# Mutating an antibody Fv against an Aphanomyces ACB domain-containing protein

The target is an ACB domain-containing protein from Aphanomyces: MPPLEKDAFEEVVASHLSGWTPATTPSNADKLKLYALFKQGTVGDNKSSRPGVFDVAGRAKWDAWASKKGLTKQAAQEAYVAEIARQKSVYKSKL

Starting Fv (chains H: and L:, each numbered sequentially): VH: QVQLVQSGAEVKKPGASVKVSCKASGYTFTKYNIHWVRQAPGQGLEWMGEINPKDGRTNYNEKFKSRVTMTRDTSTSTVYMELSSLRSEDTAVYYCARIRYTRGLDLWGQGTTVTVSS VL: DIQMTQSPSSLSASVGDRVTITCRASQGSGWTLAWYQQKPGKAPKLLIYSDSSLATGVPSRFSGSGSGTDFTFTISSLQPEDIATYYCQQLYEGPSTFGQGTKLEIK

Folding the sequences together gives this model.
């Protein structure tokens, strides 16, 4: 697989965050995967405290990010780009 | 040099419209979204919306959605923000800024003062 | 709608002091958190991105930490040129939101 082109990660993030509307709602697991890869690709390994037990959504996000520990920022960015392409194929786009 | 240069100050009456321009130079215009942020005198920063200059798609703060239009011209590397039905509380400095989601708003225009007075 | 609440809204401190500003989001669904400095009459300047990363050219006395809903911005040893208003911003899928700002003055 060729290395990411300059700014490819940024372009894919921007398309996802501001431009893509899926035709069907992605699963929670798929949403968490994008979140986790984005956090690993930008911040790196999760070194924060896990949220309290009453913050169920926050704990899910924290756990997903923590599960990517050890991926380099570059590897996580490449995985994010690949995962967005996969999700656009699965969930399509609203016309 | 990498910069965003905005159009000059405007004085408007209530009910009018204003269109502010923001010209990008020194980087690939279509690769990064542009956010618009305003600041009323003595107040904080208020996000108005964003535009993807590649395809022209927009995302507006609901507060402004009925009155704001953001457009772009790729041939001049320029984005525009138009705010209609102006009120005195729209008096503010209006900023354009480039977003890099891996960095934040890392490049800001100089700001455009819009004054709305009777 | 997501609200970003900064604390304090203003503070005075002496040169050399450690200064701490906090930012709390009403929901922890944001993707990244940034901190900006704005000096009077100027556009804001990015200081911290991706929660804790220092922007290029920003002095090491500035730092950011936190995650989820609670974030902290610190100036380890306040300098005269740090007189400014500081803003947090959380980017979300969809609209982004700024904190209301913290005005920092030197005693």
């Amino acid at each position: 697989m060729p290395p990411l082109e300059k700014d490819a990660f940024e372009e894919v993030v921007a398309s996802h965050l501001s431009g893509w509307t899926p035709a069907t709602t992605p699963s929670n697991a798929d949403k968490l995967k994008l979140y986790a890869l984005f956090k690993q690709g930008t911040v790196g390994d999760n070194k924060s405290s896990r949220p309290g037990v009453f913050d169920v959504a926050g704990r899910a996000k924290w756990d997903a990010w923590a599960s990517k520990k050890g991926l380099t920022k570059q590897a996580a960015q490449e995985a994010y780009v690949a995962e967005i392409a996969r999700q656009k194929s699965v969930y399509k786009s609203k016309l | 040099q990498v910069q965003l240069v905005q159009s000059g100050a405007e004085v408007k009456k209530p009910g009018a419209s204003v269109k502010v321009s923001c010209k990008a130079s020194g980087y690939t215009f279509t690769k990064y979204n542009i956010h618009w942020v305003r600041q009323a005198p003595g107040q904080g920063l208020e996000w108005m919306g964003e535009i993807n200059p590649k395809d022209g798609r927009t995302n507006y703060n609901e507060k402004f959605k009925s009155r704001v239009t953001m457009t772009r011209d790729t041939s001049t590397s320029t984005v525009y923000m138009e705010l209609s039905s102006l009120r005195s509380e729209d008096t503010a400095v209006y900023y354009c800024a480039r977003i890099r989601y891996t960095r934040g708003l890392d490049l800001w225009g100089q700001g455009t003062t819009v004054t709305v007075s009777s | 709608d997501i609200q970003m609440t900064q604390s304090p809204s203003s503070l005075s401190a002496s040169v050399g002091d450690r200064v701490t500003i906090t930012c709390r989001a009403s929901q922890g669904s944001g993707w990244t958190l940034a901190w900006y400095q704005q000096k009077p009459g100027k556009a804001p300047k990015l200081l911290i991105y991706s929660d804790s990363s220092l922007a290029t050219g920003v002095p090491s006395r500035f730092s950011g930490s936190g995650s989820g809903t609670d974030f902290t911005f610190t100036i380890s040893s306040l300098q005269p040129e740090d007189i400014a208003t500081y803003y947090c911003q959380q980017l979300y899928e969809g609209p982004s939101t700024f904190g209301q700002g913290t005005k920092l003055e030197i005693k």

Every structure and outcome here comes from computation, and none is an experimental measurement.

## Trial 1: H:R57F and L:S50K

H:R57F replaces an arginine hydrogen-bonded to the backbone of target G19, and L:S50K replaces a serine resting against target T42. Together they are expected to hurt badly, and the model cannot place the variant reliably. Phenylalanine cannot make that bond and lysine may crowd T42, so either could be responsible. The starting design remains the parent.

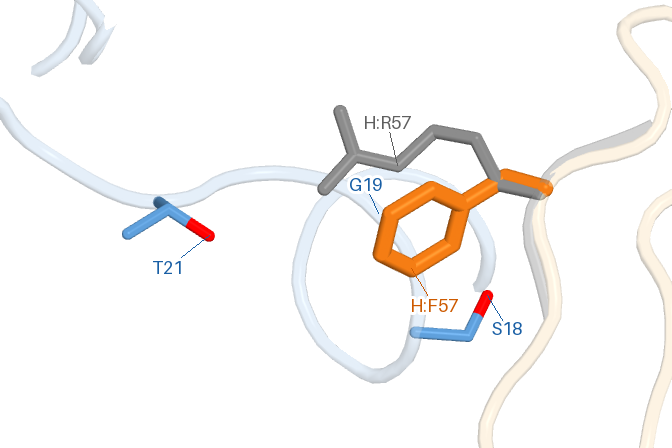
H:R57F near target S18, G19 and T21, with the old side chain gray, the new one orange and target residues blue. In every panel, a dashed line is a polar contact in that particular model; the text goes by what most predictions agree on, which may be fewer bonds.

## Trial 2: H:K31R, L:G28R and L:S50G

H:K31 lies against target D7 and forms a salt bridge with E11, L:G28 grazes K61, and L:S50 touches T42. This variant is far less likely to bind, by the model, and has no dependable pose. H:K31R keeps its charge, so the changes in light-chain bulk and flexibility may matter more.

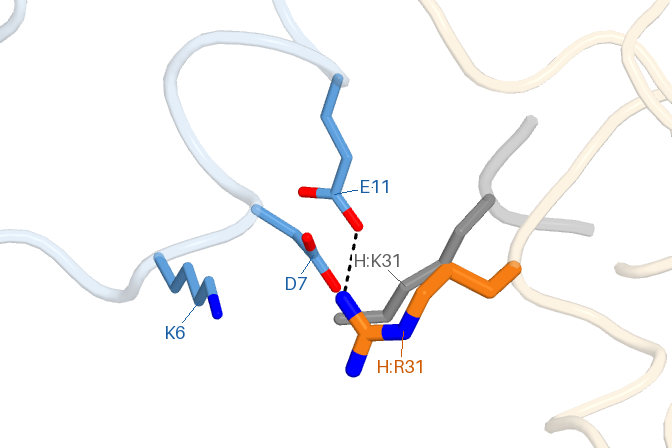
H:K31R beside target K6, D7 and E11.

## Trial 3: H:Y32R, H:Y101F and L:D51L

H:Y32 hydrogen-bonds to target D7, H:Y101 covers V13, A14 and L17, and L:D51 pairs with K39. Replacing them is predicted to be very harmful. No trustworthy complex emerges, though leucine's inability to balance the charge on K39 is one plausible cause.

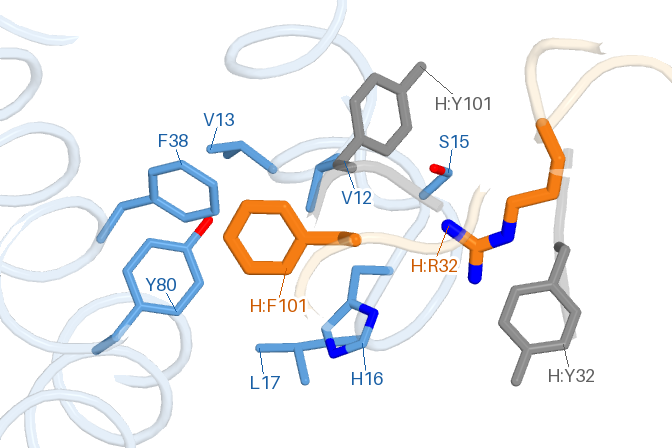
H:Y101F and H:Y32R with target V13, L17 and F38.

## Trial 4: H:N33K, L:S29T and L:S50G

H:N33 hydrogen-bonds to target S18, the L:S29 backbone bonds to K61, and L:S50 meets T42. With these mutations the modelled interface deteriorates sharply, leaving the pose uncertain. A long lysine may not fit the short polar link to S18, but its effect is not isolated.

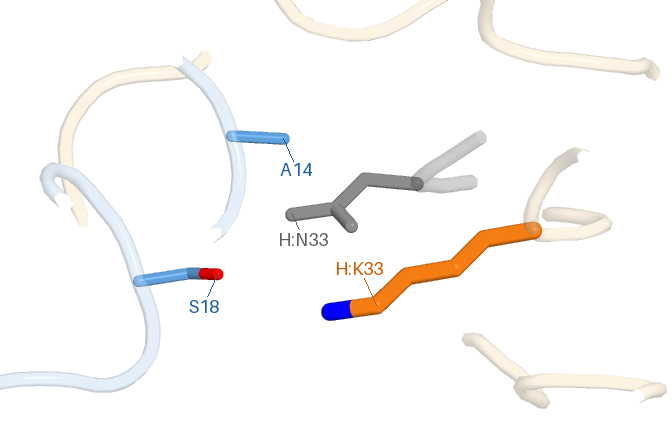
H:N33K next to target A14 and S18.

## Trial 5: H:Y32D and H:R57L

H:Y32D removes a ring lying on target D7 and E10, while H:R57L removes the arginine at G19. The pair is expected to hurt. H:L57 still touches G19 but makes no hydrogen bond, and H:D32 sits close to E10. Repulsion between those carboxylates probably contributes, along with the lost bond to D7.

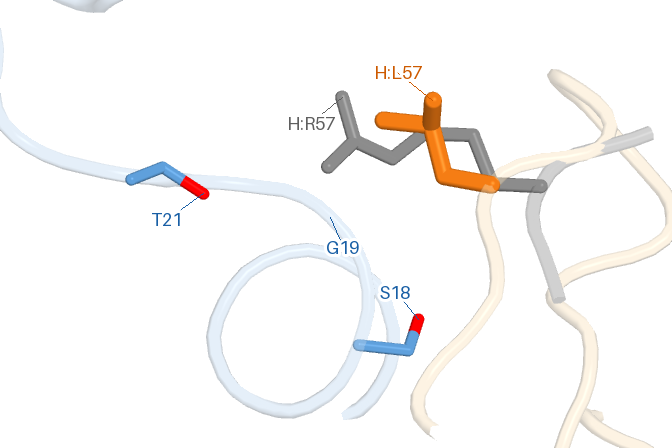
H:R57L alongside target S18, G19 and T21.

## Trial 6: H:R100K and L:G94V

H:R100 only brushes target E10, as L:G94 does L17. Mutating both is predicted to be severely harmful, and no reliable placement results. Such faint contacts do not explain the loss, although branched valine might restrict a loop shape that glycine allows.

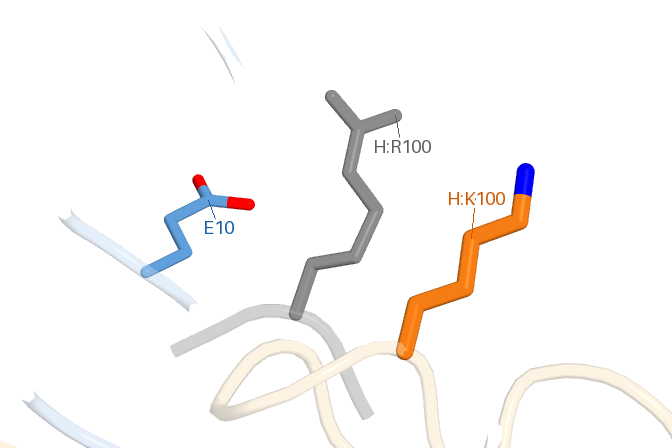
H:R100K near target E10.

## Trial 7: L:D51E and L:L91H

L:D51E lengthens the acid paired with target K39, and L:L91H changes a CDR-L3 residue with no consistent target contact. The modelled interface improves, and this variant becomes the parent.

L:E51 keeps the salt bridge, L:H91 still has no steady partner, and framework L:S67 gains a hydrogen bond to the backbone of target S49. Glutamate's extra reach may let the light chain settle more comfortably, though the histidine could be acting indirectly.

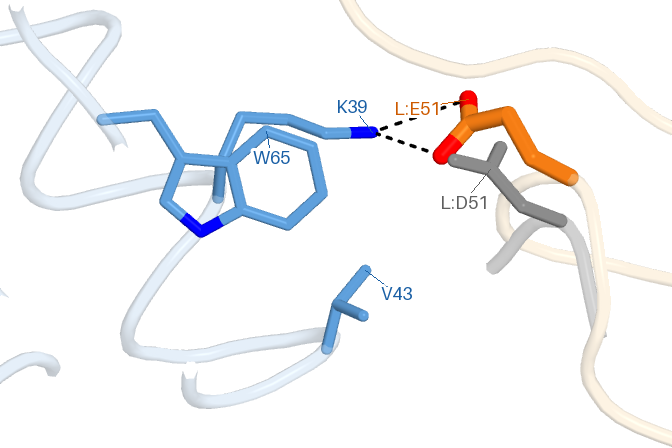
L:D51E with target K39, V43 and W65.

## Trial 8: H:Y101F, H:T102V and L:T32N

In CDR-H3, H:Y101 covers target V13, A14, L17 and F38, while H:T102 holds E10 through both backbone and hydroxyl. L:T32 leans on F38. The three mutations are expected to hurt greatly, and the model finds no convincing pose. Valine has threonine's shape without its hydroxyl, so losing a bond to E10 is a reasonable suspect.

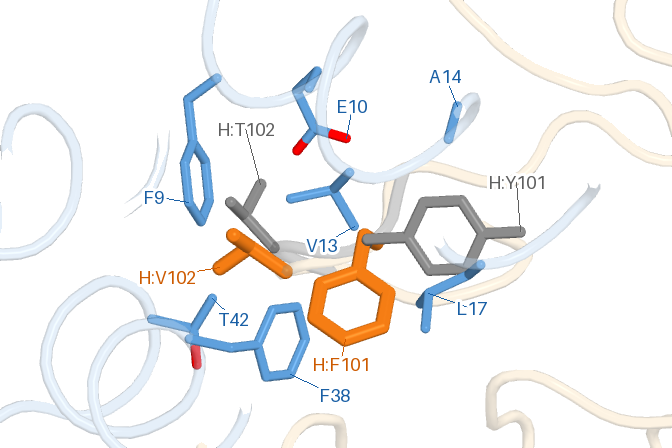
H:Y101F and H:T102V among target F9, E10, L17 and F38.

## Trial 9: H:R57G, H:Y101H and L:T32N

H:R57 rests on target G19, H:Y101 on the nonpolar patch around L17, and L:T32 on F38. By the model, the variant is much less likely to bind. Its contacts cannot be read with confidence, but histidine and asparagine may be too polar for that patch.

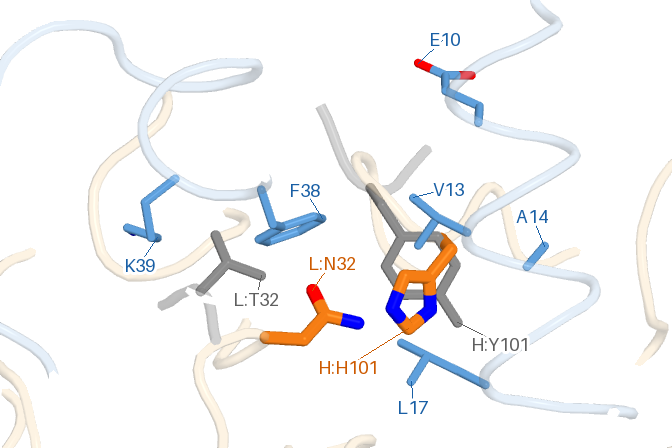
H:Y101H and L:T32N by target V13, L17 and F38.

## Trial 10: H:R57K and L:T32N

H:R57K keeps a positive side chain at target G19, and L:T32N swaps the threonine on F38 for an amide. The prediction is that they are very harmful, with no settled pose. L:T32N recurs from the previous two trials, suggesting that F38 prefers threonine's compact, partly nonpolar shape.

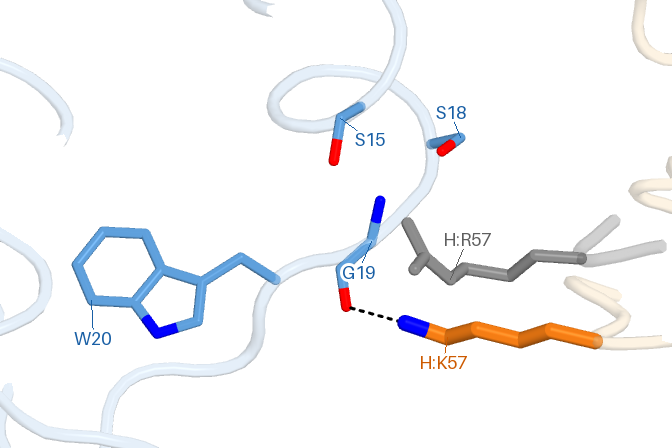
H:R57K near target S18, G19 and W20.

## Trial 11: H:K54R, H:T102H and L:G30W

H:K54 and L:G30 just reach target E11 and Y35, respectively. H:T102 bonds to E10 and touches F9 and T42. The modelled interface deteriorates severely.

The Fv docks differently: H:H102 meets F38 and bonds to Y80, H:R54 skims S18 and G19, and L:W30 contacts target N28, K31, L32 and A60. The larger rings probably cannot fit the parent's arrangement, and their new contacts appear not to make up for the lost grip on E10.

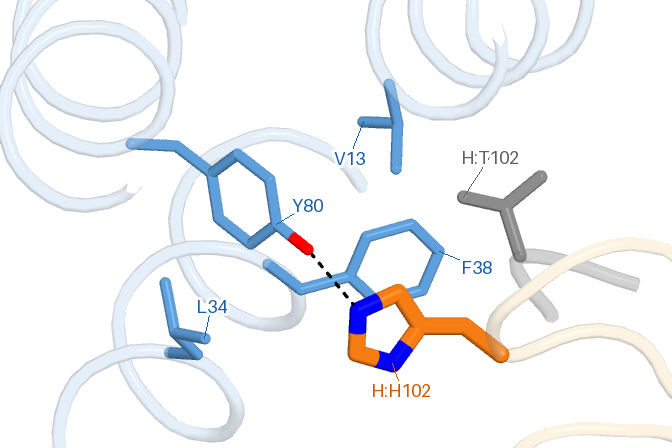
H:T102H with target V13, L34, F38 and Y80.

## Trial 12: H:L105I, L:E51D and L:S96A

L:E51D shortens the partner of target K39, while neither H:L105 nor L:S96 regularly touches the target. The set is expected to hurt a great deal.

The pose shifts and L:D51 pairs with K61 instead. H:Y101 leaves F38, and the backbone bonds from L:S29 to K61 and L:W31 to K39 disappear. Aspartate does reach K39 in the starting design, so indirect effects of the other mutations may share the blame.

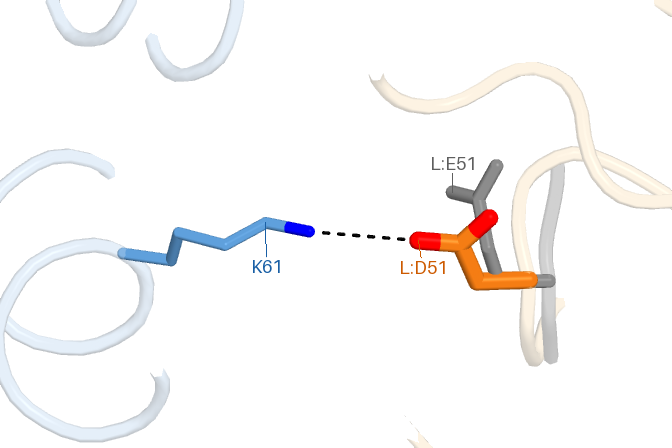
L:E51D and target K61.

## Trial 13: H:R57K, L:G94R and L:P95L

H:R57 lies against target G19, L:G94 shares a backbone-to-backbone hydrogen bond with L17, and L:P95 has no lasting contact. The mutations are predicted to be helpful, and all three pass into the new parent.

L:R94 keeps the L17 bond and adds hydrogen bonds to T21 and the W20 backbone. H:K57 stays on G19, H:N59 gains a bond to the S18 backbone, and L:E93 settles against L17, although H:K31 leaves D7. Arginine's long reach and hydrogen-bond donors probably suit this target loop. L:L95 makes no steady contact, but removing proline may free CDR-L3 to adjust. The tolerance of H:R57K also points to L:T32N as the problem in trial 10.

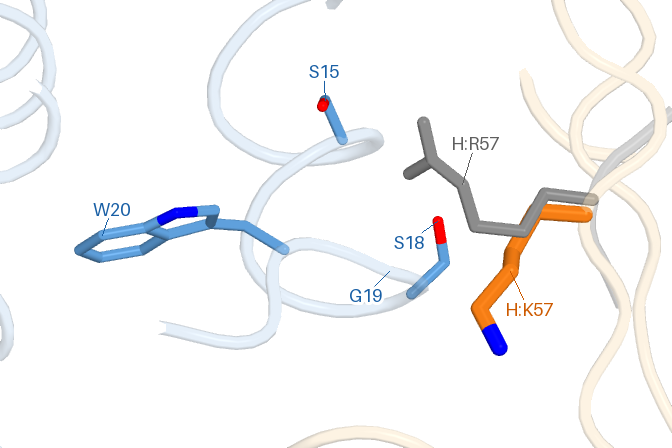
H:R57K beside target S15, S18, G19 and W20.

## Trial 14: H:N52P, H:Y101W and L:E51A

H:N52 lightly touches target A14, S15 and S18, H:Y101 covers the nonpolar patch, and L:E51 pairs with K39. The model makes this variant far less likely to bind and gives no credible pose. Alanine cannot form the salt bridge, tryptophan may be too large, and proline may distort CDR-H2.

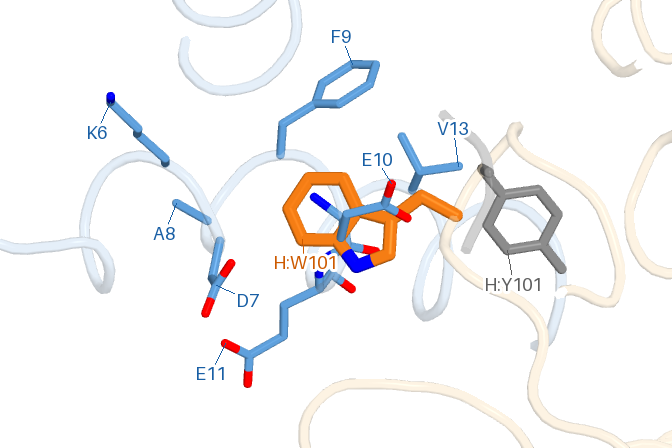
H:Y101W near target F9, E10 and V13.

## Trial 15: H:R103E and L:T32N

H:R103E reverses a CDR-H3 charge that has no regular target partner, and L:T32N alters the contact with target F38. They are expected to hurt substantially, and the placement is unreliable. Suspicion again falls on L:T32N, though extra negative charge on the loop that binds E10 could also matter.

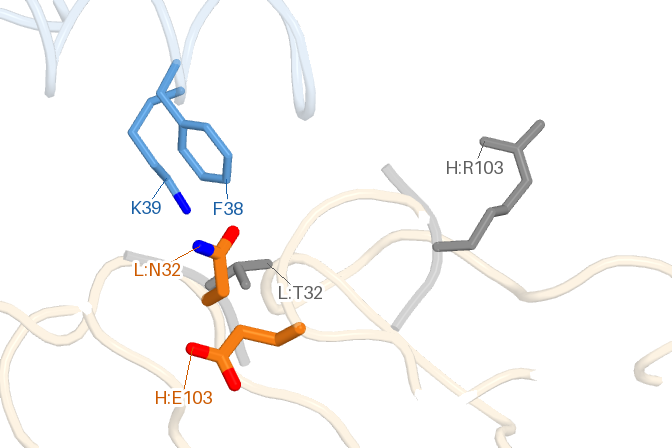
L:T32N and H:R103E with target F38 and K39.

## Trial 16: H:N59S, L:S50A and L:R94S

H:N59 bonds to the backbone of target S18, L:S50 now only skims T42 and V43, and L:R94 bonds to L17, W20 and T21. With the smaller residues, the modelled interface deteriorates.

H:S59 loses its contact and L:S94 merely grazes L17, while L:A50 sits much as serine does. The likeliest reason is that the new serines are too short to reach the target loop.

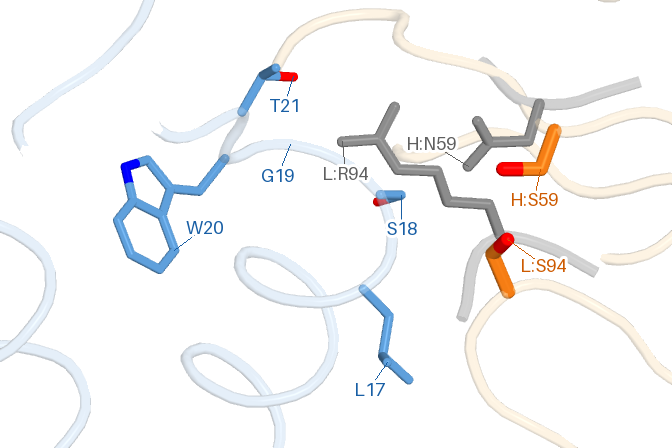
L:R94S and H:N59S along target L17 to T21.

## Trial 17: H:N59K, H:T102V and L:S50D

H:N59 and H:T102 hydrogen-bond to target S18 and E10, respectively, and L:S50 lies at the edge of T42 and V43. This combination is predicted to be highly harmful, with no clear docking position. As in trial 8, valine's missing hydroxyl may matter, but so may either new charge.

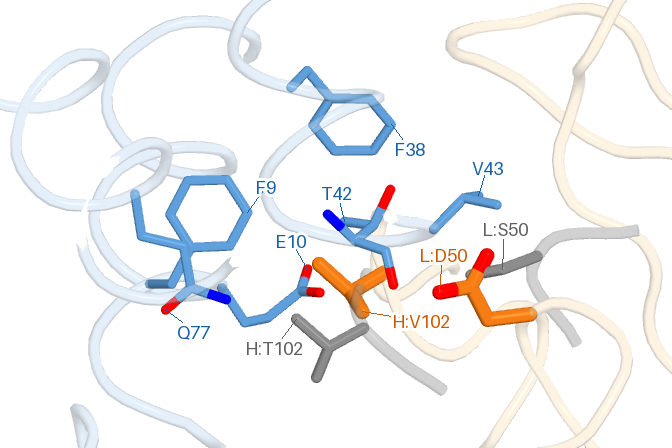
H:T102V and L:S50D with target F9, E10, T42 and V43.

## Trial 18: H:N52D, H:K57R and L:L95P

H:N52D puts an acid where asparagine brushes target A14, S15 and S18. H:K57R, at G19, and L:L95P, without a steady contact, restore starting residues. The variant is less likely to bind, by the model.

H:R57 and L:R94 gain bonds to S18, but H:D52 makes no stable contact, H:Y101 loses V13 and F38, and L:E93 loses L17. The lost packing seems to outweigh the added hydrogen bonds.

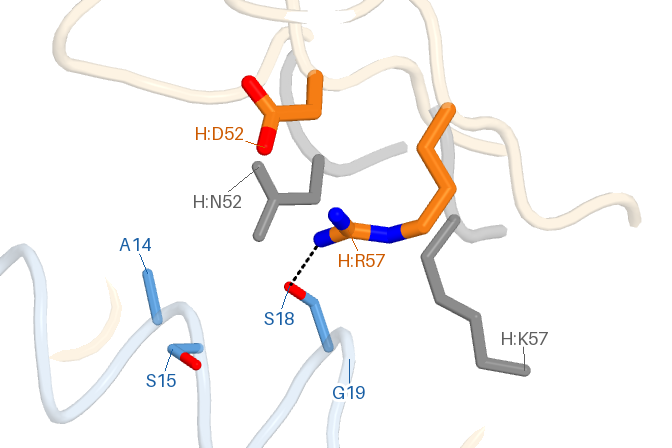
H:K57R and H:N52D near target A14, S15, S18 and G19.

## The resulting design and what the target wants

The best design comes from trial 13 and carries H:R57K, L:D51E, L:L91H, L:G94R and L:P95L. It is predicted to bind better than the start, with moderate confidence in its modelled interface.

Final sequence: VH: QVQLVQSGAEVKKPGASVKVSCKASGYTFTKYNIHWVRQAPGQGLEWMGEINPKDGKTNYNEKFKSRVTMTRDTSTSTVYMELSSLRSEDTAVYYCARIRYTRGLDLWGQGTTVTVSS VL: DIQMTQSPSSLSASVGDRVTITCRASQGSGWTLAWYQQKPGKAPKLLIYSESSLATGVPSRFSGSGSGTDFTFTISSLQPEDIATYYCQQHYERLSTFGQGTKLEIK

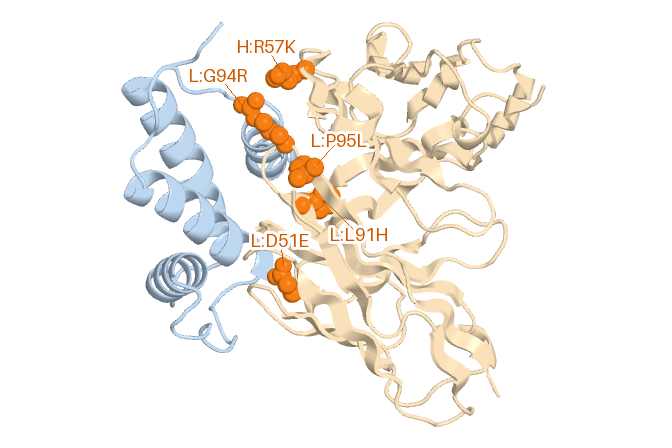
The whole final complex, with the target pale blue, the binder pale orange and side chains that differ from the start as orange spheres.

The predictions favor aromatic cover for the target's nonpolar helical surface: H:Y101 on V13, A14, L17 and F38, and L:W31, never mutated here, on H16, L17, L34, Y35 and F38. Compact L:T32 completes the packing on F38.

Around that core, they favor polar groups with suitable reach. These are the H:T102 hydroxyl at E10, glutamate at L:51 for K39, the amides of H:N33 and H:N59 at S18, and arginine at L:94 for W20 and T21.

They disfavor an acid at H:32 beside E10, asparagine at L:32, an uncharged L:51, serines at H:59 and L:94, and the replacements tried for H:Y101 and H:T102. Because every trial combines mutations, each of these preferences is an inference.